The target is a protein of the sensors of blue-light using FAD (BLUF) superfamily, from Alphaproteobacteria.

Target sequence: MHRLVYFSNANLDLNLSAIEGMVEMSAERNRPRRISGALLYNGLNFLQILEGPRQALTPLYLQIRMDSRHSGVVKLVHERISMRSFPDWGMKLVCGAPEYVAVARETAPREGGLSAMVDGFFSVGQAAAFAEHR

Starting minibinder sequence: MSIKEKNIKILKRQQDRLNKAIEEIAKIDPEKAKEIEQGVNTLYSIIFARILAADDSDLEFSDDDQ

Computed backbone of the complex, before any changes:
Amino acid sequence: MHRLVYFSNANLDLNLSAIEGMVEMSAERNRPRRISGALLYNGLNFLQILEGPRQALTPLYLQIRMDSRHSGVVKLVHERISMRSFPDWGMKLVCGAPEYVAVARETAPREGGLSAMVDGFFSVGQAAAFAEHR
Amino acid sequence: MSIKEKNIKILKRQQDRLNKAIEEIAKIDPEKAKEIEQGVNTLYSIIFARILAADDSDLEFSDDDQ
Repeated sequence: MHRLVYFSNANLDLNLSAIEGMVEMSAERNRPRRISGALLYNGLNFLQILEGPRQALTPLYLQIRMDSRHSGVVKLVHERISMRSFPDWGMKLVCGAPEYVAVARETAPREGGLSAMVDGFFSVGQAAAFAEHR
Repeated sequence: MSIKEKNIKILKRQQDRLNKAIEEIAKIDPEKAKEIEQGVNTLYSIIFARILAADDSDLEFSDDDQ
């Protein structure tokens, strides 16, 4: 059982509805492969957490790097894990767009020592939201 | 210029934009701006470290099958 976490720049043309669709399509694709996790969106970037068999995660990561809905994919974590943090879901969406930042920050997953990454990720979203409204 | 170098330049430009926004937030709420700055700097430090070490990380992942 492995965990991958990666960061990327979201395509600026995406709206929340498109991002929700991405998560639903990912859940449908990932469920039969025994992959679960979360997609975090902060208004500027994605932080995606994926858990599953190594053999399923490796080709999925290659597909993710080729997806035009984001760019600049950086793998931040790859580790062996003994227990899933997301056993009941295919994929969750945690959205920190400007009107949702506080709720997203409170409900975002922090398992596996991800707290500093997740906190920083939504701090980026807060600064980006301020810049975009100017 | 390599893909790695291009990615670092893009991220540095984004970080610079975020730092300018943080300076403006500091005029309104300096304690909140400090919290945001710490979080942004922490995340970007992690990102840059991983970009610079990417090949080692991929090899480590593959070698764990032994």

All structures and binding effects here are computed, not measured.

The first step makes R17Q/E24Q/R50I/S57D in the starting binder, our initial template (the best design so far). Relative to the template, the mutations weaken the predicted association. The binder docks differently. Q17 gains a hydrogen bond to target N9, but Q24 loses the glutamate's packing on target F130 and salt bridge to R134. I50 trades a hydrogen bond to the backbone of target L76 for packing on M117. No single cause can be separated out.

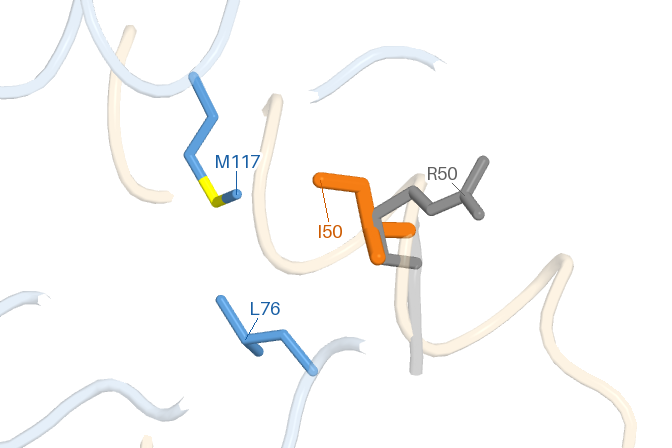
R50I near target L76 and M117, with the old binder laid onto the new pose, the old side chain gray, the new one orange and target residues blue. Each close-up shows one of several predicted models, with close polar atoms joined by dashes; a bond that most other predictions lack is treated as absent in the text.

With Y44Q/D58E, the modelled grip on the target loosens. Binder Y44, in helix 2, rests on target V124, whereas glutamine finds no lasting partner, and loop residue E58 only grazes target R65. Losing aromatic cover over a hydrophobic side chain may be the cost.

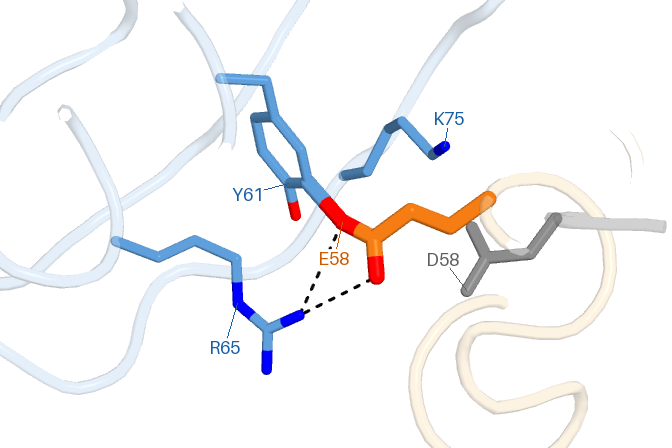
D58E with target Y61, R65 and K75.

For E24S/D65A, predicted affinity declines sharply. The binder shifts position, and both salt bridges made by these acids disappear: E24 in helix 1 to target R134, and D65 in the tail to target R54. Short, uncharged side chains cannot replace them, which plausibly unsettles this pose.

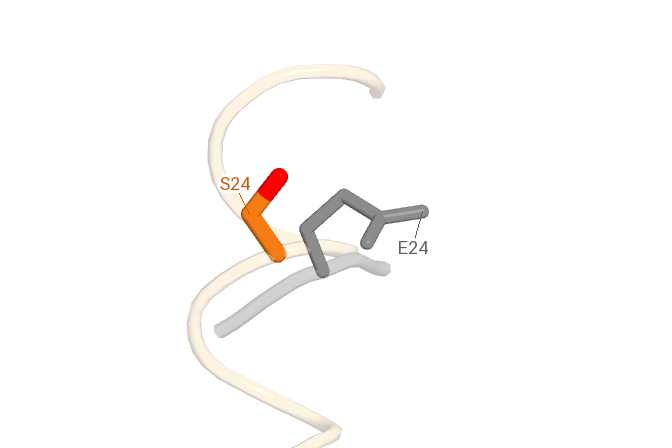
E24S, with the old binder laid onto the new pose and no target residue close enough to draw.

The I36N/I46F variant is predicted to bind more loosely than the template. In helix 2, N36 keeps the contact with target S123 but gives up Q126, while F46 lies on target M117 just as isoleucine does. Binder I22 gains target A127, and Y44 leaves V124. The bigger ring finds no new partner to offset the losses.

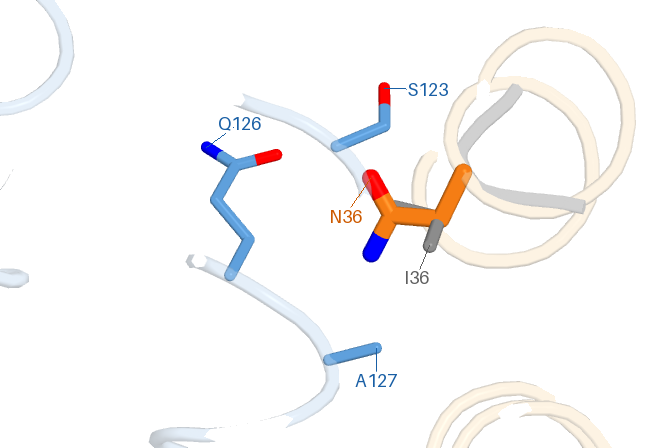
I36N with target S123, Q126 and A127.

A21T/V40H/I46M/D65E greatly weakens the predicted association. T21 leaves target A131, and H40 only brushes target V124, where valine fits against both S123 and V124. E65 loses the salt bridge to target R54, though M46 adds target A116. Polar groups at binder positions 21 and 40 probably suit this largely nonpolar target helix poorly.

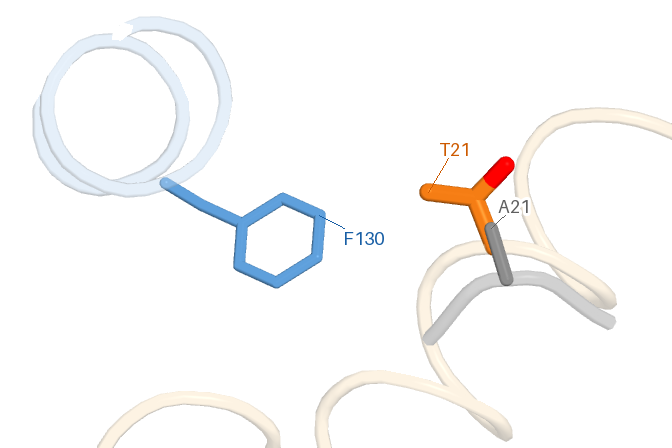
A21T near target F130, with the old binder laid onto the new pose.

The computed grip of L18W/S57N loosens. In helix 1, W18 keeps leucine's contacts with target V124, A127 and A128 and also reaches target L44. Loop position 57 stays off the target. The contacts do not explain the decline.

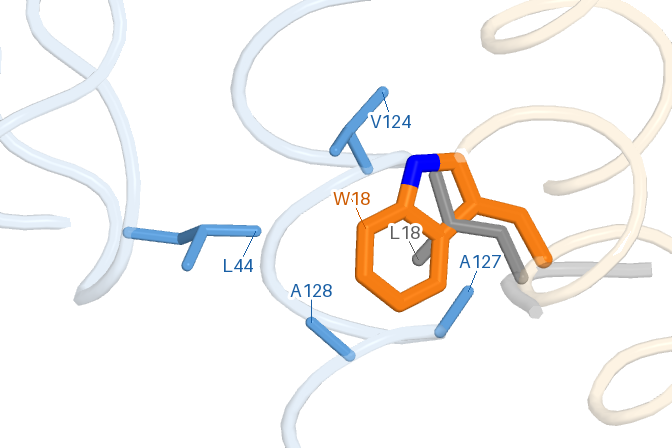
L18W with target L44, V124, A127 and A128.

For L11Y/A21V, predicted affinity improves. Binder L11 in helix 1 only skims target F7 and N9. Tyrosine settles against both, along with G72 and V74, and hydrogen-bonds to N9 and the G72 backbone. V21 extends alanine's contact with target A131 to A127 and F130. Both seem to fill unused space, although binder L18 loses target A127 and A128, and Y44 loses V124. This variant becomes the template.

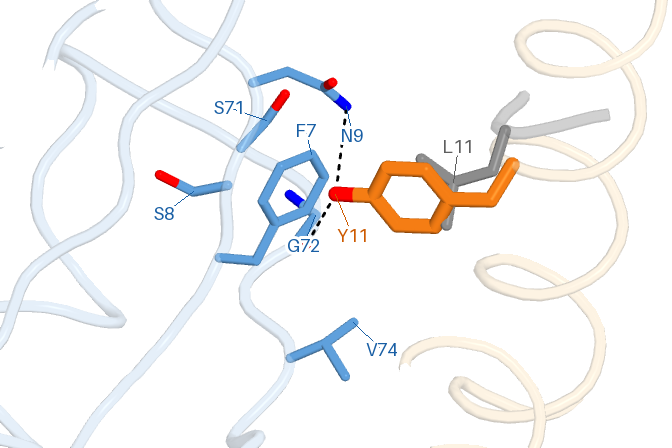
L11Y with target F7, N9, G72 and V74.

The L18I/K32T variant is expected to bind on par with the template. Isoleucine covers target V124 as leucine does, and T32 gives up only a marginal contact with target Q126. So little changes that a tie is unsurprising, and the template stays.

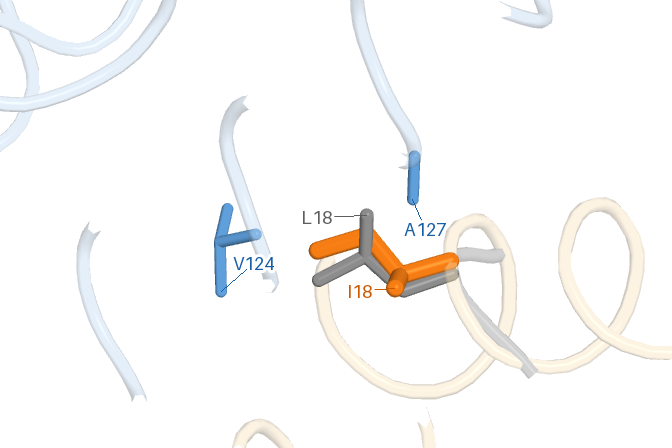
L18I with target V124 and A127.

N7L/D64K strengthens the predicted association. Near the start of helix 1, L7 sits against target G72, a region asparagine only grazes. Glycine leaves its backbone exposed, so a nonpolar side chain can lie close. Tail position 64 has no lasting contact before or after, which points tentatively to L7, though a charge effect is possible. Both mutations enter the template.

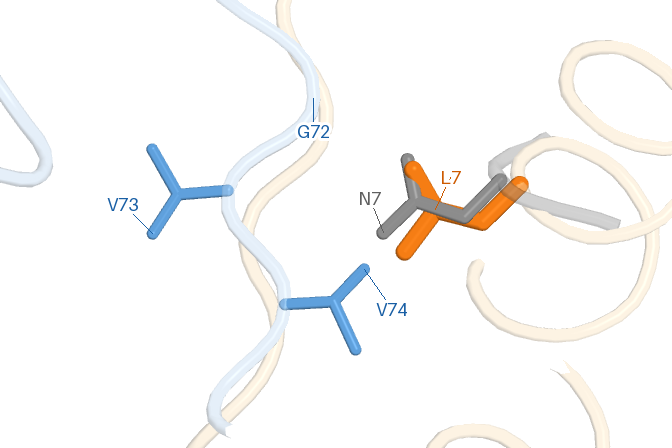
N7L with target G72, V73 and V74.

With R50E/E60V, the modelled grip neither tightens nor loosens. E50 in helix 2 still lies on target L76 but loses the hydrogen bond to its backbone. V60 in the loop still lies on target R65 but loses the salt bridge. Packing may matter more than charge at these positions. Neither mutation is kept at this step.

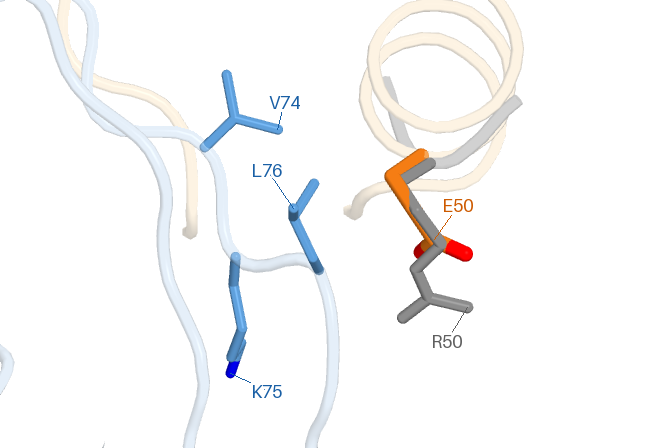
R50E with target V74, K75 and L76.

For I10L/Y11H/N19S/E60V, predicted affinity improves. L10 joins L7 on target G72. H11 keeps the hydrogen bond to the G72 backbone and rests on target F7 and V74, although both it and binder Q14 lose their bonds to target N9. S19 stays off the target, and V60 remains on target R65. Binder K64 now bonds to the R65 backbone and lies along target M66 and D67. A closer fit around this target loop may explain the gain, and all four mutations join the template.

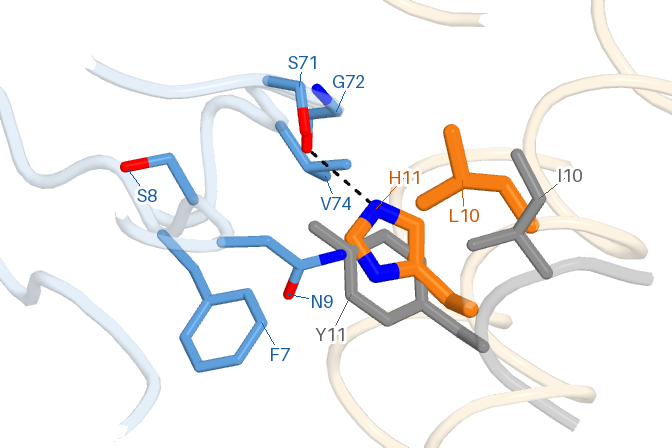
Y11H and I10L with target F7, N9, G72 and V74.

The G39Q/L43W variant is predicted to bind far more loosely than the template. Q39 hydrogen-bonds to target S123, and W43 extends from target F7, G120 and F121 to L47, L76, M117 and V124. However, binder L18, I28 and I36 lose their hold on target V124, F130 and S123, respectively. The added bulk in helix 2 may prop the binder away from the target helix.

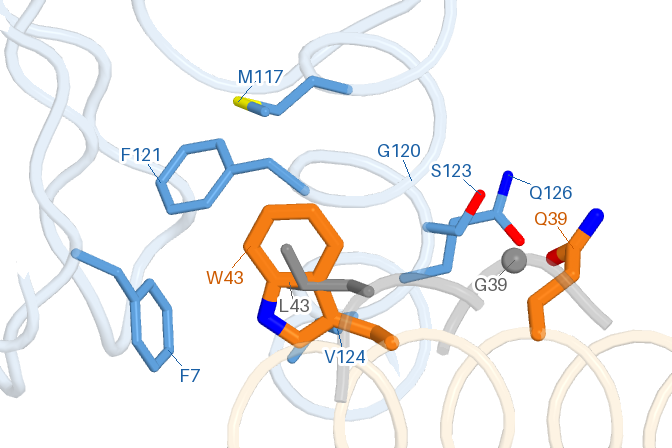
L43W and G39Q with target F7, M117, G120, F121, S123 and V124.

I28E/K32W leaves the predicted association about the same. E28, late in helix 1, still lies against target F130, presumably through its methylene groups. W32 makes firmer contact with target Q126, and binder I25 picks up target A127. This edge of the interface appears tolerant, and the template is unchanged.

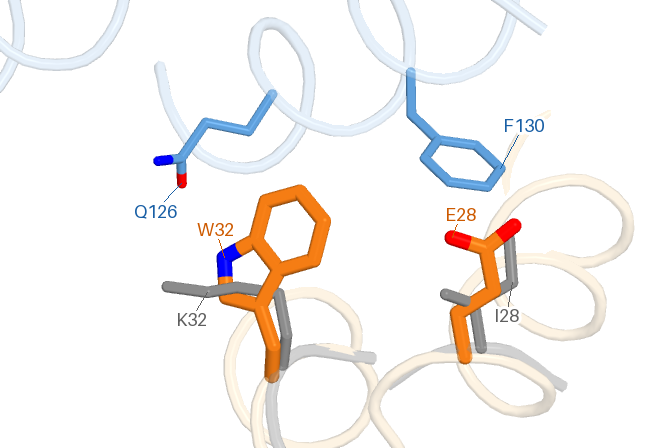
I28E and K32W with target Q126 and F130.

The computed grip of L18Y/I25E/I28L/I47M loosens greatly. Y18 reaches hydrogen bonds with target N42 and N45, but E25 and L28 both leave target F130. Binder V21 loses target A127 and A131, and L10 loses G72, while M47 keeps target F7 and V74. New polar bonds apparently do not repay the lost nonpolar packing along helix 1.

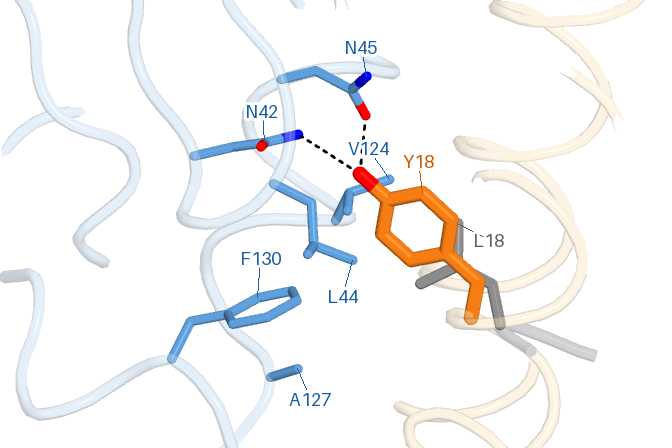
L18Y with target N42, L44, N45, V124 and F130.

For I47V/K64R, predicted affinity shows no real departure from the template. The smaller V47 still covers target F7 and V74. R64 exchanges lysine's hydrogen bonds to the backbone of target R65 and H70 for contact with S68, suggesting that the tail has more than one workable arrangement. The template stays.

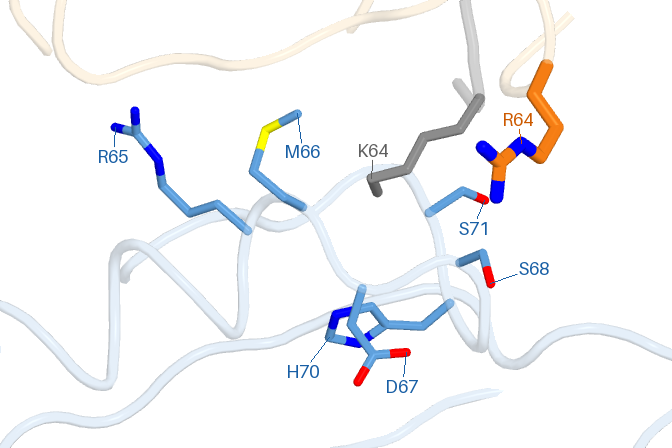
K64R with target R65, M66, D67, S68 and H70.

The K32T/L43Q/Y44E/R50Q variant is expected to bind far more loosely than the template. The binder adopts another pose, with T32 on target G113 and neither E44 nor Q50 holding a contact. Q43 abandons target F7, G120 and F121 for K75. Earlier variants tolerate K32T and a change at position 50, so the polar replacements at 43 and 44 are the likelier cause.

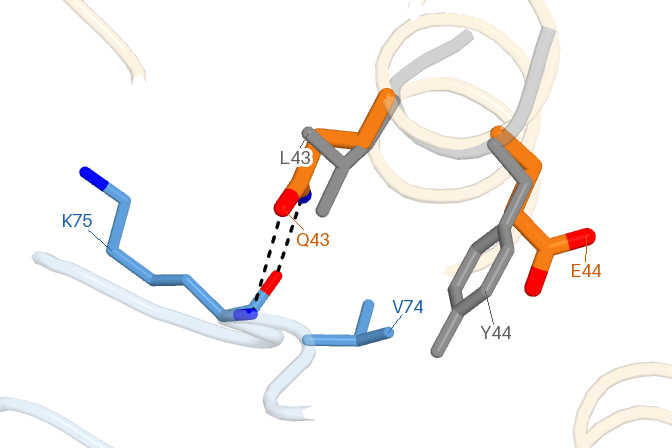
L43Q and Y44E near target V74 and K75, with the old binder laid onto the new pose.

H11Y/V21Y weakens the predicted association. Y11 regains the hydrogen bond to target N9, but it and binder I47 lose target V74, L10 leaves target G72, and K64 loses its bond to the target R65 backbone. Y21 reaches only target A127 and A131, as valine does. Since Y11 is part of an earlier gain, it may fit poorly alongside L10, or Y21 may be too bulky.

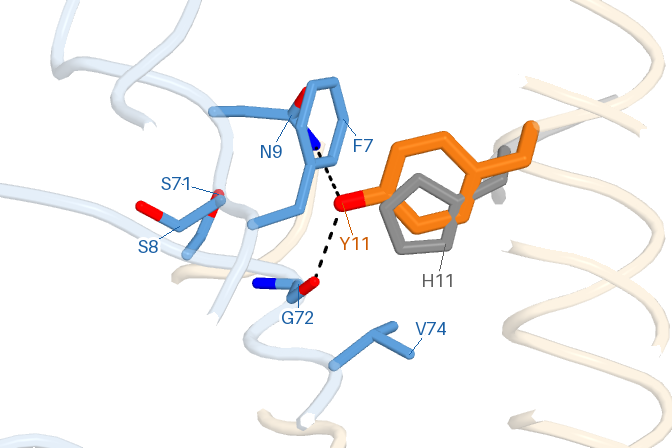
H11Y with target F7, N9, G72 and V74.

The best design overall carries N7L/I10L/Y11H/N19S/A21V/E60V/D64K. It is predicted to bind far better than the starting binder, with a confidently modelled interface.

Final sequence: MSIKEKLIKLHKRQQDRLSKVIEEIAKIDPEKAKEIEQGVNTLYSIIFARILAADDSDLVFSDKDQ

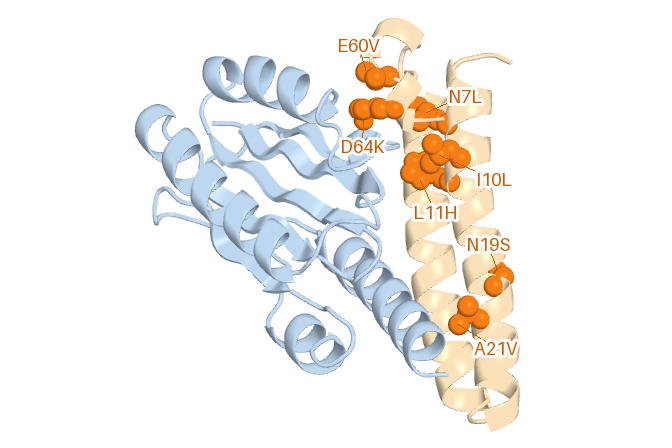
The final complex, with the target pale blue, the binder pale orange and side chains that differ from the start as orange spheres.

The predictions favor modestly sized nonpolar side chains along the target helix spanning M117 to A131. Binder L18, V21, I25 and I28 cover it from helix 1, and I36, V40 and I46 from helix 2. Leucine is favored at binder position 43, against target F7, G120 and F121, and isoleucine or valine at 47, over target F7 and V74. Binder R50 and I51 continue the contact onto target L76 and V74.

Around target G72, the predictions favor leucines at binder positions 7 and 10 and a ring at 11 that can hydrogen-bond to the backbone, with histidine in the best combination. The tail adds V60 on target R65 and bonds from K64 and D65 to the target backbone. Binder positions 28, 32, 50 and 60 tolerate some changes of charge.

The models disfavor variants with large aromatics at binder positions 18, 21 or 43, or polar replacements at 21, 25, 36, 40, 43 or 44, as well as removing both starting salt bridges together. These mutations all come in combinations, so individual blame is uncertain. Extra contacts at one position are a poor guide to predicted affinity when neighboring residues lose their packing.